Target, a bacterial RING-type domain-containing protein: MRNTCEKCNKKLQNSSVSYICIHECTFCDKCSENAMYICPNCGGELVKRPRGKEHSLSCSLSLS

Starting nanobody (VHH): QVQLQESGGGLVQAGGSLRLSCAASGNLSNILAEGWYRQAPGKERELVAGIILSDRPIYADSVKGRFTISRDNAKNTVYLQMNSLKPEDTAVYYCAVIKLIDIPRGRLEMYWGQGTQVTVSS

Computed backbone of the complex, before any changes:
């Protein structure tokens, strides 16, 4: 996952609120709001990226 | 270039209603989003409501259920119906539009109105 806002360079943790477009360009909460949730790079919508813990388990079908 | 003119602000008692209007003129092609921001004294400007990608309305959590955004395409006018107003809604309200320019490698520009004051007294 990208860990930096492309507009303001704010560092984004897995638990941070952030948004992505269809090309996965990533923006922090405030930059996304300031852009009315339109991606500045492609003009498509920005949607909230899933959040996680900083040390969450990897996606897996089995943990044994 | 897009010019935006807001109207409909004013003083209203808590629990009351106002309707803001934003008339757009100029080159109105390729508008991707249109909506309202507000800024209270000492606070950052915040999004209130928008219509994105021609039809999807979005709202700040603080106004959901009380405010409704709509558009009259014949008049090129966006409205914000504000019901059940609270003193916390007191702010200058700004109309904004995002337009795609420079096709095919698009560049986005954001256009702003001058703002209209909304004051909600208790």
């Amino acid at each position: 996952m990208r860990n930096t806002c492309e507009k303001c360079n704010k560092k984004l943790q897995n638990s941070s609120v952030s948004y992505i477009c269809i090309h996965e360009c990533t923006f922090c909460d405030k930059c996304s709001e300031n852009a009315m949730y339109i991606c500045p790079n492609c003009g498509g919508e920005l949607v909230k990226r899933p959040r996680g813990k900083e040390h969450s388990l990897s996606c897996s079908l089995s943990l044994s | 270039q897009v010019q935006l003119q807001e109207s409909g602000g004013g003083l209203v008692q808590a629990g009351g209603s106002l309707r803001l209007s934003c008339a757009a003129s100029g080159n109105l092609s390729n508008i991707l989003a249109e909506g309202w921001y507000r800024q209270a004294p000492g606070k950052e400007r915040e999004l209130v409501a928008g219509i994105i990608l021609s039809d999807r309305p979005i709202y700040a959590d603080s106004v959901k259920g009380r405010f409704t955004i709509s558009r009259d395409n014949a008049k090129n006018t966006v409205y914000l119906q504000m019901n059940s107003l609270k003193p916390e809604d007191t702010a200058v309200y700004y109309c904004a539009v995002i337009k795609l320019i420079d096709i095919p490698r698009g560049r986005l520009e954001m256009y702003w109105g001058q703002g209209t004051q909304v004051t909600v007294s208790s």

The site ran from the target's helical Lys30 and Glu33 through a loop carrying Met36, Tyr37, Ile38 and Pro40 to Glu45. The binder met it with its framework and all three CDR loops. Numbering is sequential along each chain, and every mutation is on the binder. All structures and binding changes here are computed predictions, not laboratory observations.

Trial 1 was leucine 53 to methionine, best thought of as a predicted downgrade to binding. In CDR2, leucine had rested against target Ile38 and Glu45, whereas the more flexible methionine lay on Gly44 and Glu45. Binder Tyr37 also lost two hydrogen bonds to the target backbone, suggesting a shifted fit.

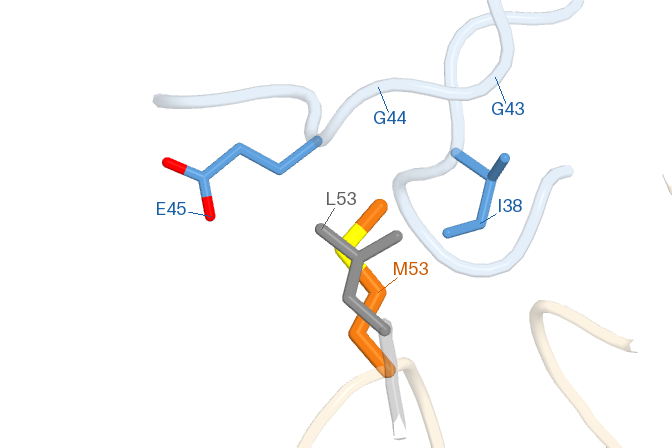
Leucine 53 to methionine near target Ile38, Gly43, Gly44 and Glu45, with the old side chain gray, the new one orange and target residues blue. Only one of the repeated predictions is pictured each time, with dashes for its possible hydrogen bonds; the discussion ignores those that don't recur across predictions.

Trial 2 changed glutamate 34 to methionine, and the predicted effect was unfavorable. This CDR1 glutamate had only grazed target Met36, and the variant could not be placed reliably. So light a contact does not explain the loss.

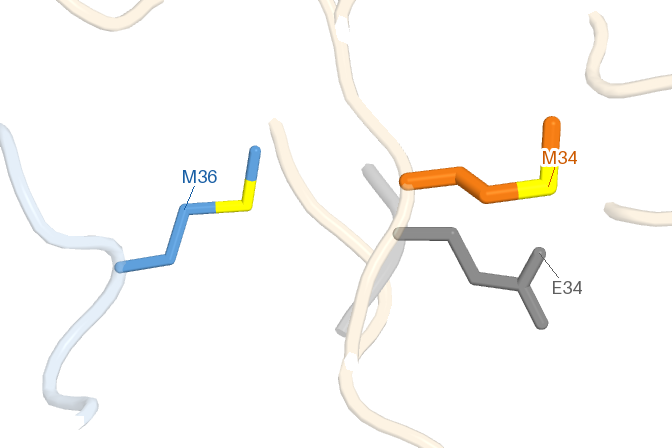
Glutamate 34 to methionine beside target Met36.

Trial 3 combined glycine 50 to arginine, isoleucine 52 to serine, isoleucine 98 to threonine and arginine 105 to lysine. The variant was predicted to be less able to bind, and its pose was uncertain. Binder Ile98 had leaned on target Ala35 and Ile38, so a smaller, polar threonine may have suited that spot poorly, though any of the four could have contributed.

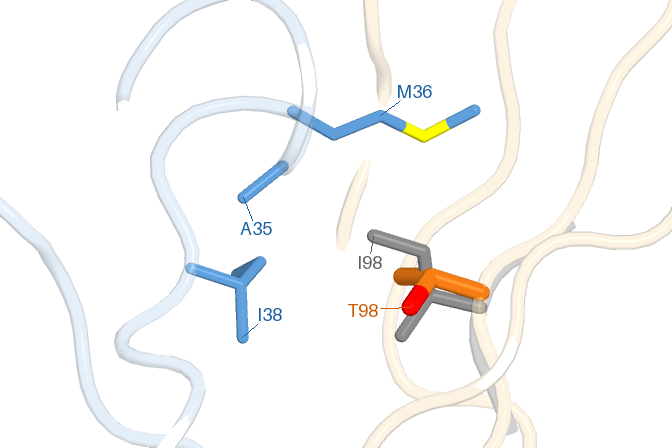
Isoleucine 98 to threonine near target Ala35, Met36 and Ile38.

Trial 4, glycine 35 to valine, came out as a large predicted downgrade. The glycine had sat at the edge of target Met36, and no dependable pose emerged with valine. There was probably no room for a branched side chain.

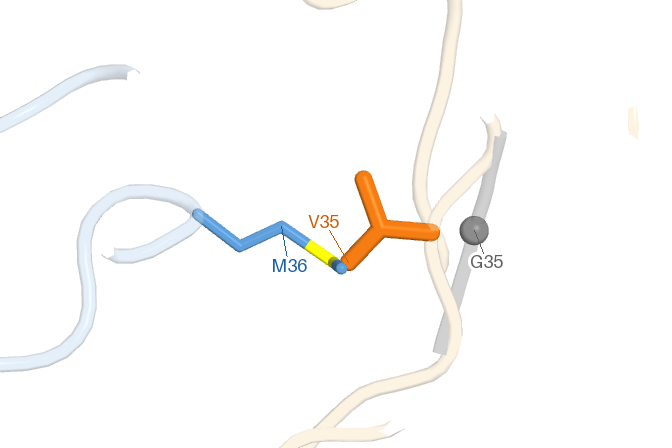
Glycine 35 to valine by target Met36, with the variant laid onto the earlier pose.

For trial 5, leucine 53 to arginine, the computed effect was unfavorable. A salt bridge with target Glu45 might seem possible, but arginine held no steady contact and gave up the leucine's packing. With trial 1, this suggests that long, flexible side chains settled poorly here.

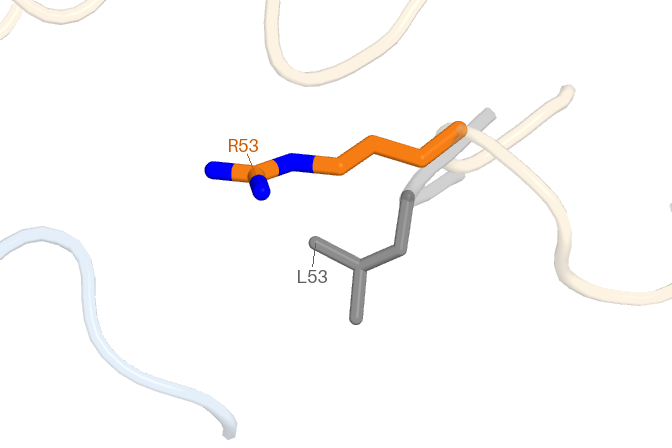
Leucine 53 to arginine, with the old binder laid onto the new pose and no target residue close enough to draw.

In trial 6, methionine 110 to glutamine was expected to leave the binder better able to bind, and it became the running best. In CDR3, methionine had brushed target Asn34 and Met36, while glutamine brushed only Asn34. Binder Ile52 now packed against target Met36. An amide may suit a polar neighbor like asparagine, although no hydrogen bond appeared between them at this stage.

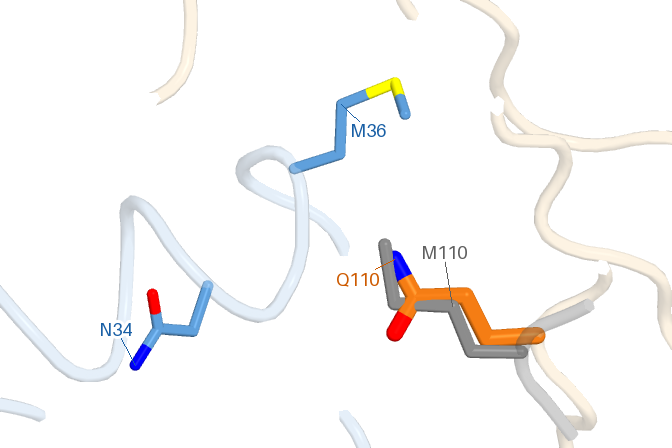
Methionine 110 to glutamine near target Asn34 and Met36.

Trial 7 was glycine 50 to lysine, a steep downgrade in predicted binding. This CDR2 glycine had also bordered target Met36, and the lysine variant had no trustworthy pose. A long, charged side chain likely crowded the space the methionine needed.

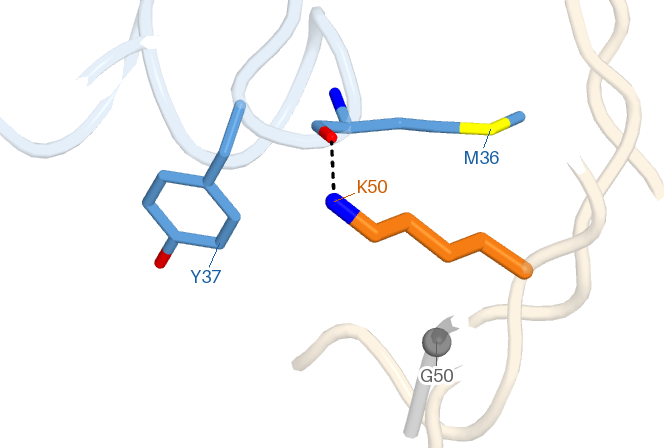
Glycine 50 to lysine near target Met36 and Tyr37.

Trial 8 took alanine 96 to glycine, with a strongly unfavorable predicted effect. The alanine, at the base of CDR3, had just reached target Met36, and without it the pose became uncertain. Losing the methyl group may have left a gap or loosened the backbone.

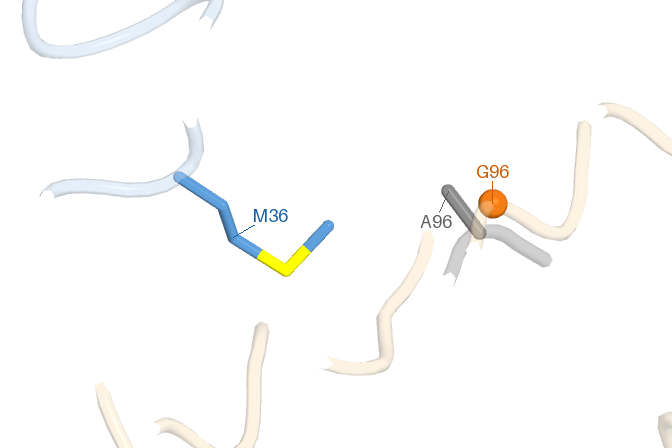
Alanine 96 to glycine beside target Met36.

Trial 9, proline 104 to arginine, was predicted to leave the binder about as able to bind as before. Neither residue kept a steady hold on the target, which probably explains the tolerance. The running best was unchanged.

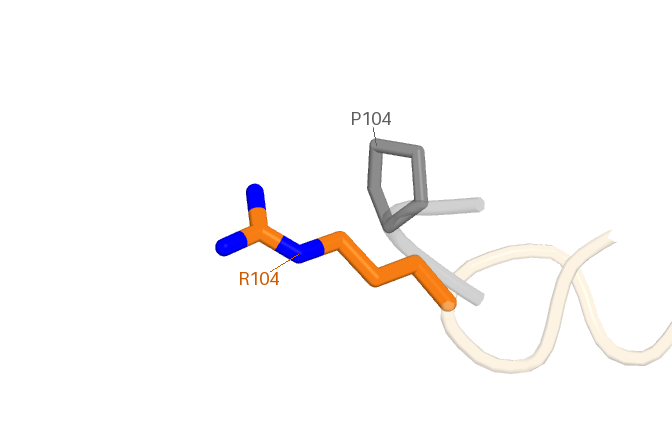
Proline 104 to arginine, with no target residue close enough to draw.

Trial 10 was leucine 32 to phenylalanine, which amounted to a major predicted downgrade. The ring kept leucine's contacts with target Ile38 and Gly43, but binder Ala33 came away from target Met36 and Ile38, and binder Tyr37 lost its hydrogen bond to the Met36 backbone. The extra bulk seems to have propped the surfaces apart.

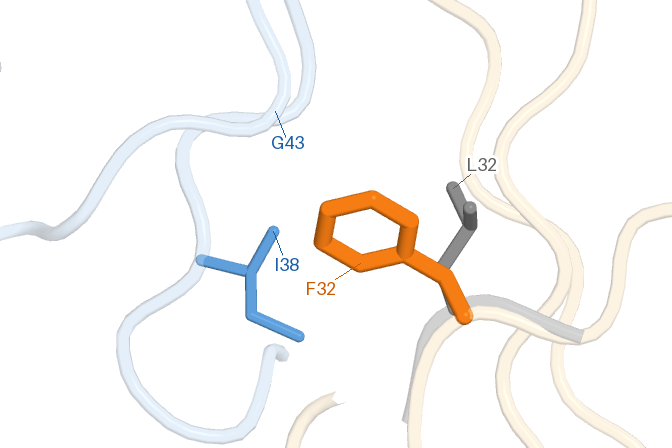
Leucine 32 to phenylalanine near target Ile38 and Gly43, with the old binder laid onto the new pose.

Trial 11 joined alanine 96 to valine, proline 104 to arginine and leucine 108 to isoleucine. The predicted effect was favorable, and all three entered the running best. Valine packed against target Met36, which alanine had only skimmed, while isoleucine kept target Pro40 but let go of Gly43. Since Arg104 had been neutral alone, the gain likely lay with the other two. Better filling around Met36 is plausible, but was not isolated.

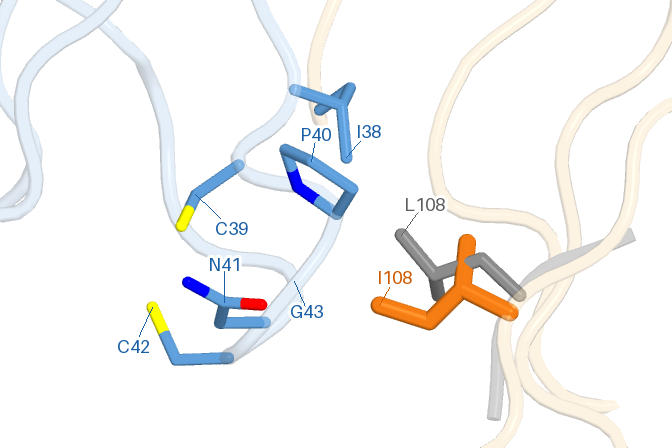
Leucine 108 to isoleucine along the target loop from Ile38 to Gly43.

Trial 12 brought leucine 32 to isoleucine, glycine 50 to aspartate, leucine 53 to proline and valine 96 to serine. This variant was expected to be far less able to bind, and no reliable pose was found. All four positions had bordered target Met36 or Ile38, so adding charge and polarity beside that greasy patch is one possible cause.

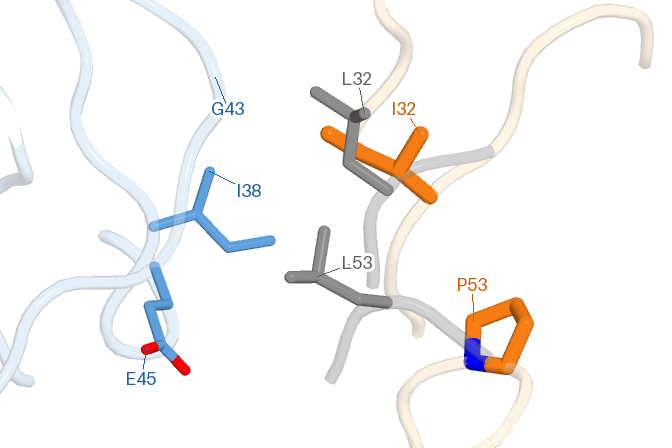
Leucine 32 to isoleucine and leucine 53 to proline near target Ile38, Gly43 and Glu45.

Trial 13 made isoleucine 52 to lysine, valine 96 to alanine, isoleucine 108 to leucine and glutamine 110 to methionine, together a large predicted downgrade. Lysine hydrogen bonded to the backbone of target Met36, but positions 52 and 96 both stopped packing on that residue. Gone too were a hydrogen bond that binder Gln110 had by now formed with the target's Asn34 backbone, and two from binder Tyr37. The new polar contact apparently could not repay those losses.

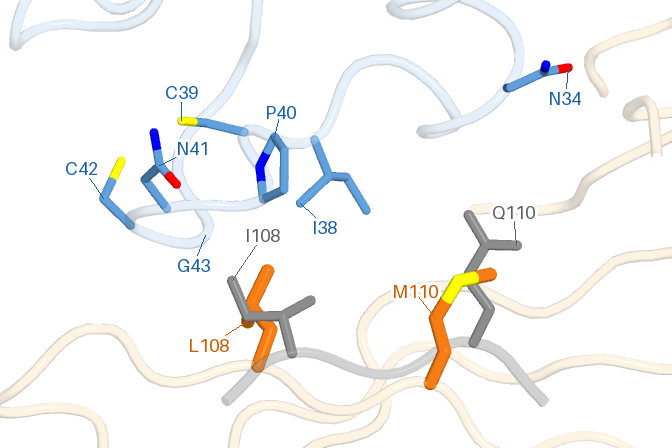
Isoleucine 108 to leucine and glutamine 110 to methionine near target Asn34, Ile38, Pro40 and Gly43.

Trial 14 tried glycine 50 to tyrosine, isoleucine 52 to tryptophan, glycine 106 to tyrosine and glutamine 110 to threonine. The computed effect was very unfavorable, with no convincing pose. Two large rings at positions bordering target Met36 may have overfilled the site, though the other mutations could also have mattered.

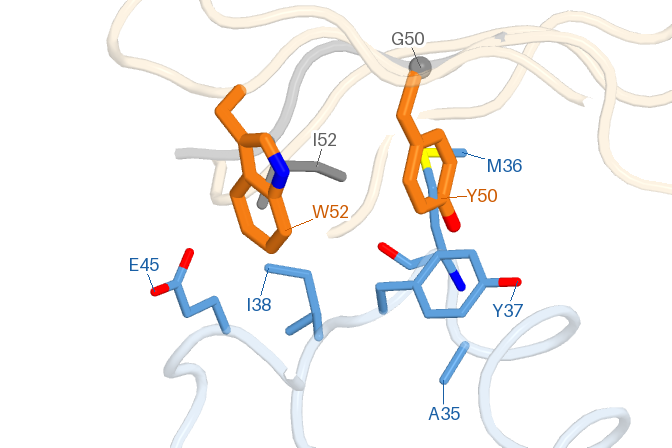
Isoleucine 52 to tryptophan and glycine 50 to tyrosine near target Met36, Tyr37 and Ile38, with the variant laid onto the earlier pose.

Trial 15 was glutamate 34 to aspartate, glycine 35 to tyrosine and arginine 56 to threonine. The variant was predicted to be much less able to bind and could not be positioned with confidence. Tyrosine went where even valine had fared badly, and threonine lacked the charge for the arginine's salt bridge with target Glu45.

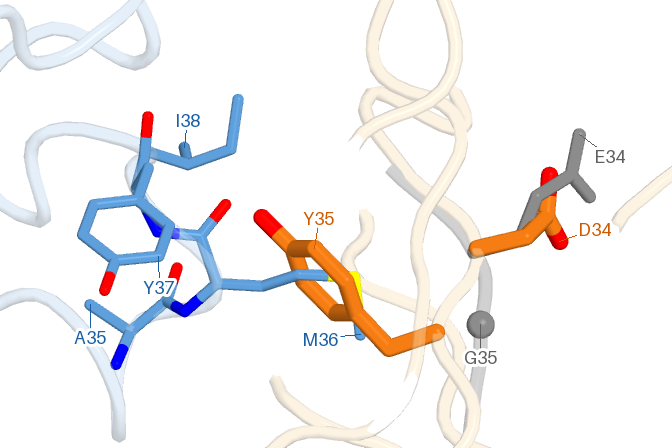
Glycine 35 to tyrosine and glutamate 34 to aspartate near target Ala35 to Ile38, with the variant laid onto the earlier pose.

Trial 16 combined alanine 33 to glycine, serine 54 to tyrosine, proline 57 to leucine and glycine 106 to proline. Think of it as a predicted upgrade, with all four carried into the running best. Tyrosine reached target Glu45, which serine had not, while Leu57 and Pro106 made no steady contact. Glycine eased off target Met36 and Ile38, binder Ile52 spread onto target Tyr37 and Ile38, and binder Leu53 moved from target Ile38 to Gly44. CDR2 may have seated better, but no single mutation can take the credit.

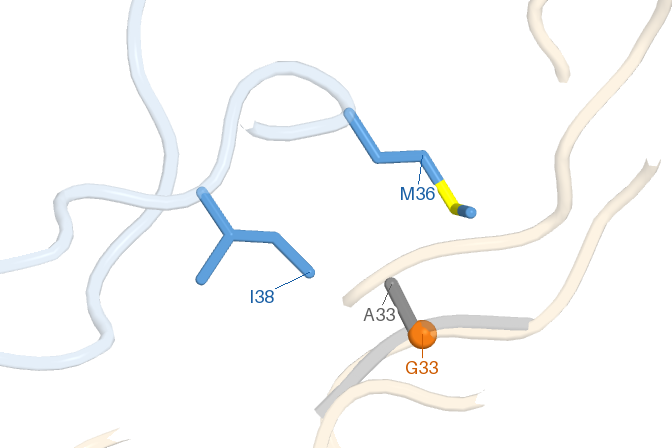
Alanine 33 to glycine near target Met36 and Ile38.

For trial 17, leucine 32 to tyrosine, glycine 33 to aspartate, tyrosine 54 to lysine and isoleucine 58 to leucine, the predicted effect was heavily unfavorable. The pose was unresolved, but another ring at 32 and a charge beside target Met36 and Ile38 are reasonable suspects.

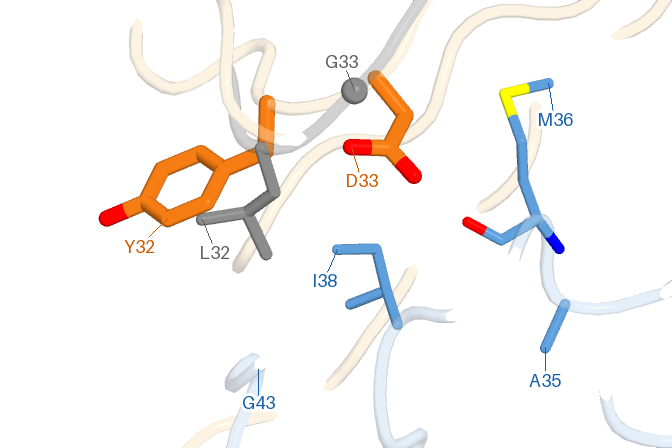
Glycine 33 to aspartate and leucine 32 to tyrosine near target Ala35, Met36, Ile38 and Gly43.

Trial 18 introduced glycine 33 to proline, arginine 56 to histidine and isoleucine 58 to aspartate, and was expected to leave the binder far less able to bind. Proline pressed on target Met36 and Ile38, but binder Leu32 and Ile52 both lost Ile38. Histidine forfeited the salt bridge to target Glu45 and a hydrogen bond to the Leu46 backbone, and aspartate hardly reached target Tyr37, where isoleucine had packed.

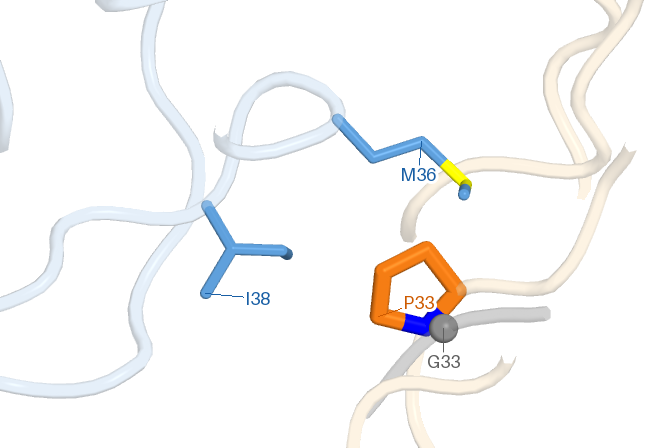
Glycine 33 to proline near target Met36 and Ile38.

Trial 19 was leucine 32 to phenylalanine, glutamate 34 to arginine and tyrosine 54 to histidine, a downgrade in modelled binding. Phenylalanine kept target Gly43 but lost Ile38, histidine no longer held target Glu45, and arginine, like glutamate, only grazed target Met36. The lost packing may account for the result.

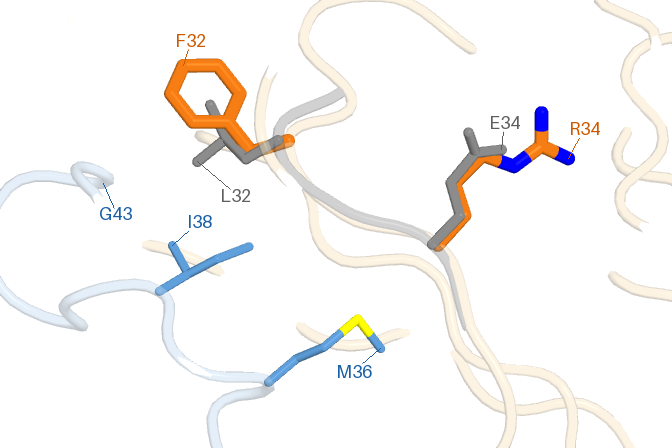
Leucine 32 to phenylalanine and glutamate 34 to arginine near target Met36, Ile38 and Gly43.

The overall best was the trial 16 design, which had a confidently modelled interface and was predicted to bind far better than the start: QVQLQESGGGLVQAGGSLRLSCAASGNLSNILGEGWYRQAPGKERELVAGIILYDRLIYADSVKGRFTISRDNAKNTVYLQMNSLKPEDTAVYYCVVIKLIDIRRPRIEQYWGQGTQVTVSS

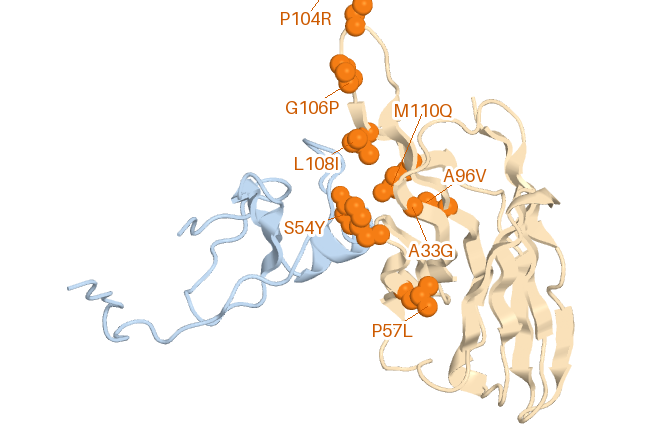
The final complex, with the target pale blue, the binder pale orange and side chains that differ from the start as orange spheres.

For this target, the predictions favor a snug hydrophobic cradle around its Met36, Tyr37 and Ile38. On the binder, that meant aliphatic side chains at Leu32, Leu47, Ile52, Ile58, Val96 and Ile98, with glycines at 35 and 50 apparently leaving room and a small residue at 33. Binder Leu53 and Ile108 covered the target loop at Gly44 and at Pro40 and Gly43, respectively.

Around that core, the predictions favor keeping the polar anchors. Binder Tyr37, Gln110 and the Leu47 backbone hydrogen bonded to the target's main chain around Glu33 to Met36. Binder Glu44 and Arg45 held target Lys30, while binder Arg56 paired with target Glu45 and Tyr54 packed against it. The predictions argue against added bulk at binder positions 35 and 50, rings at 32, long flexible residues at 53, shrinking 96 and replacing Glu34. They also suggest avoiding new charges in the cradle and keeping Arg56, though that evidence came mostly from combined mutations.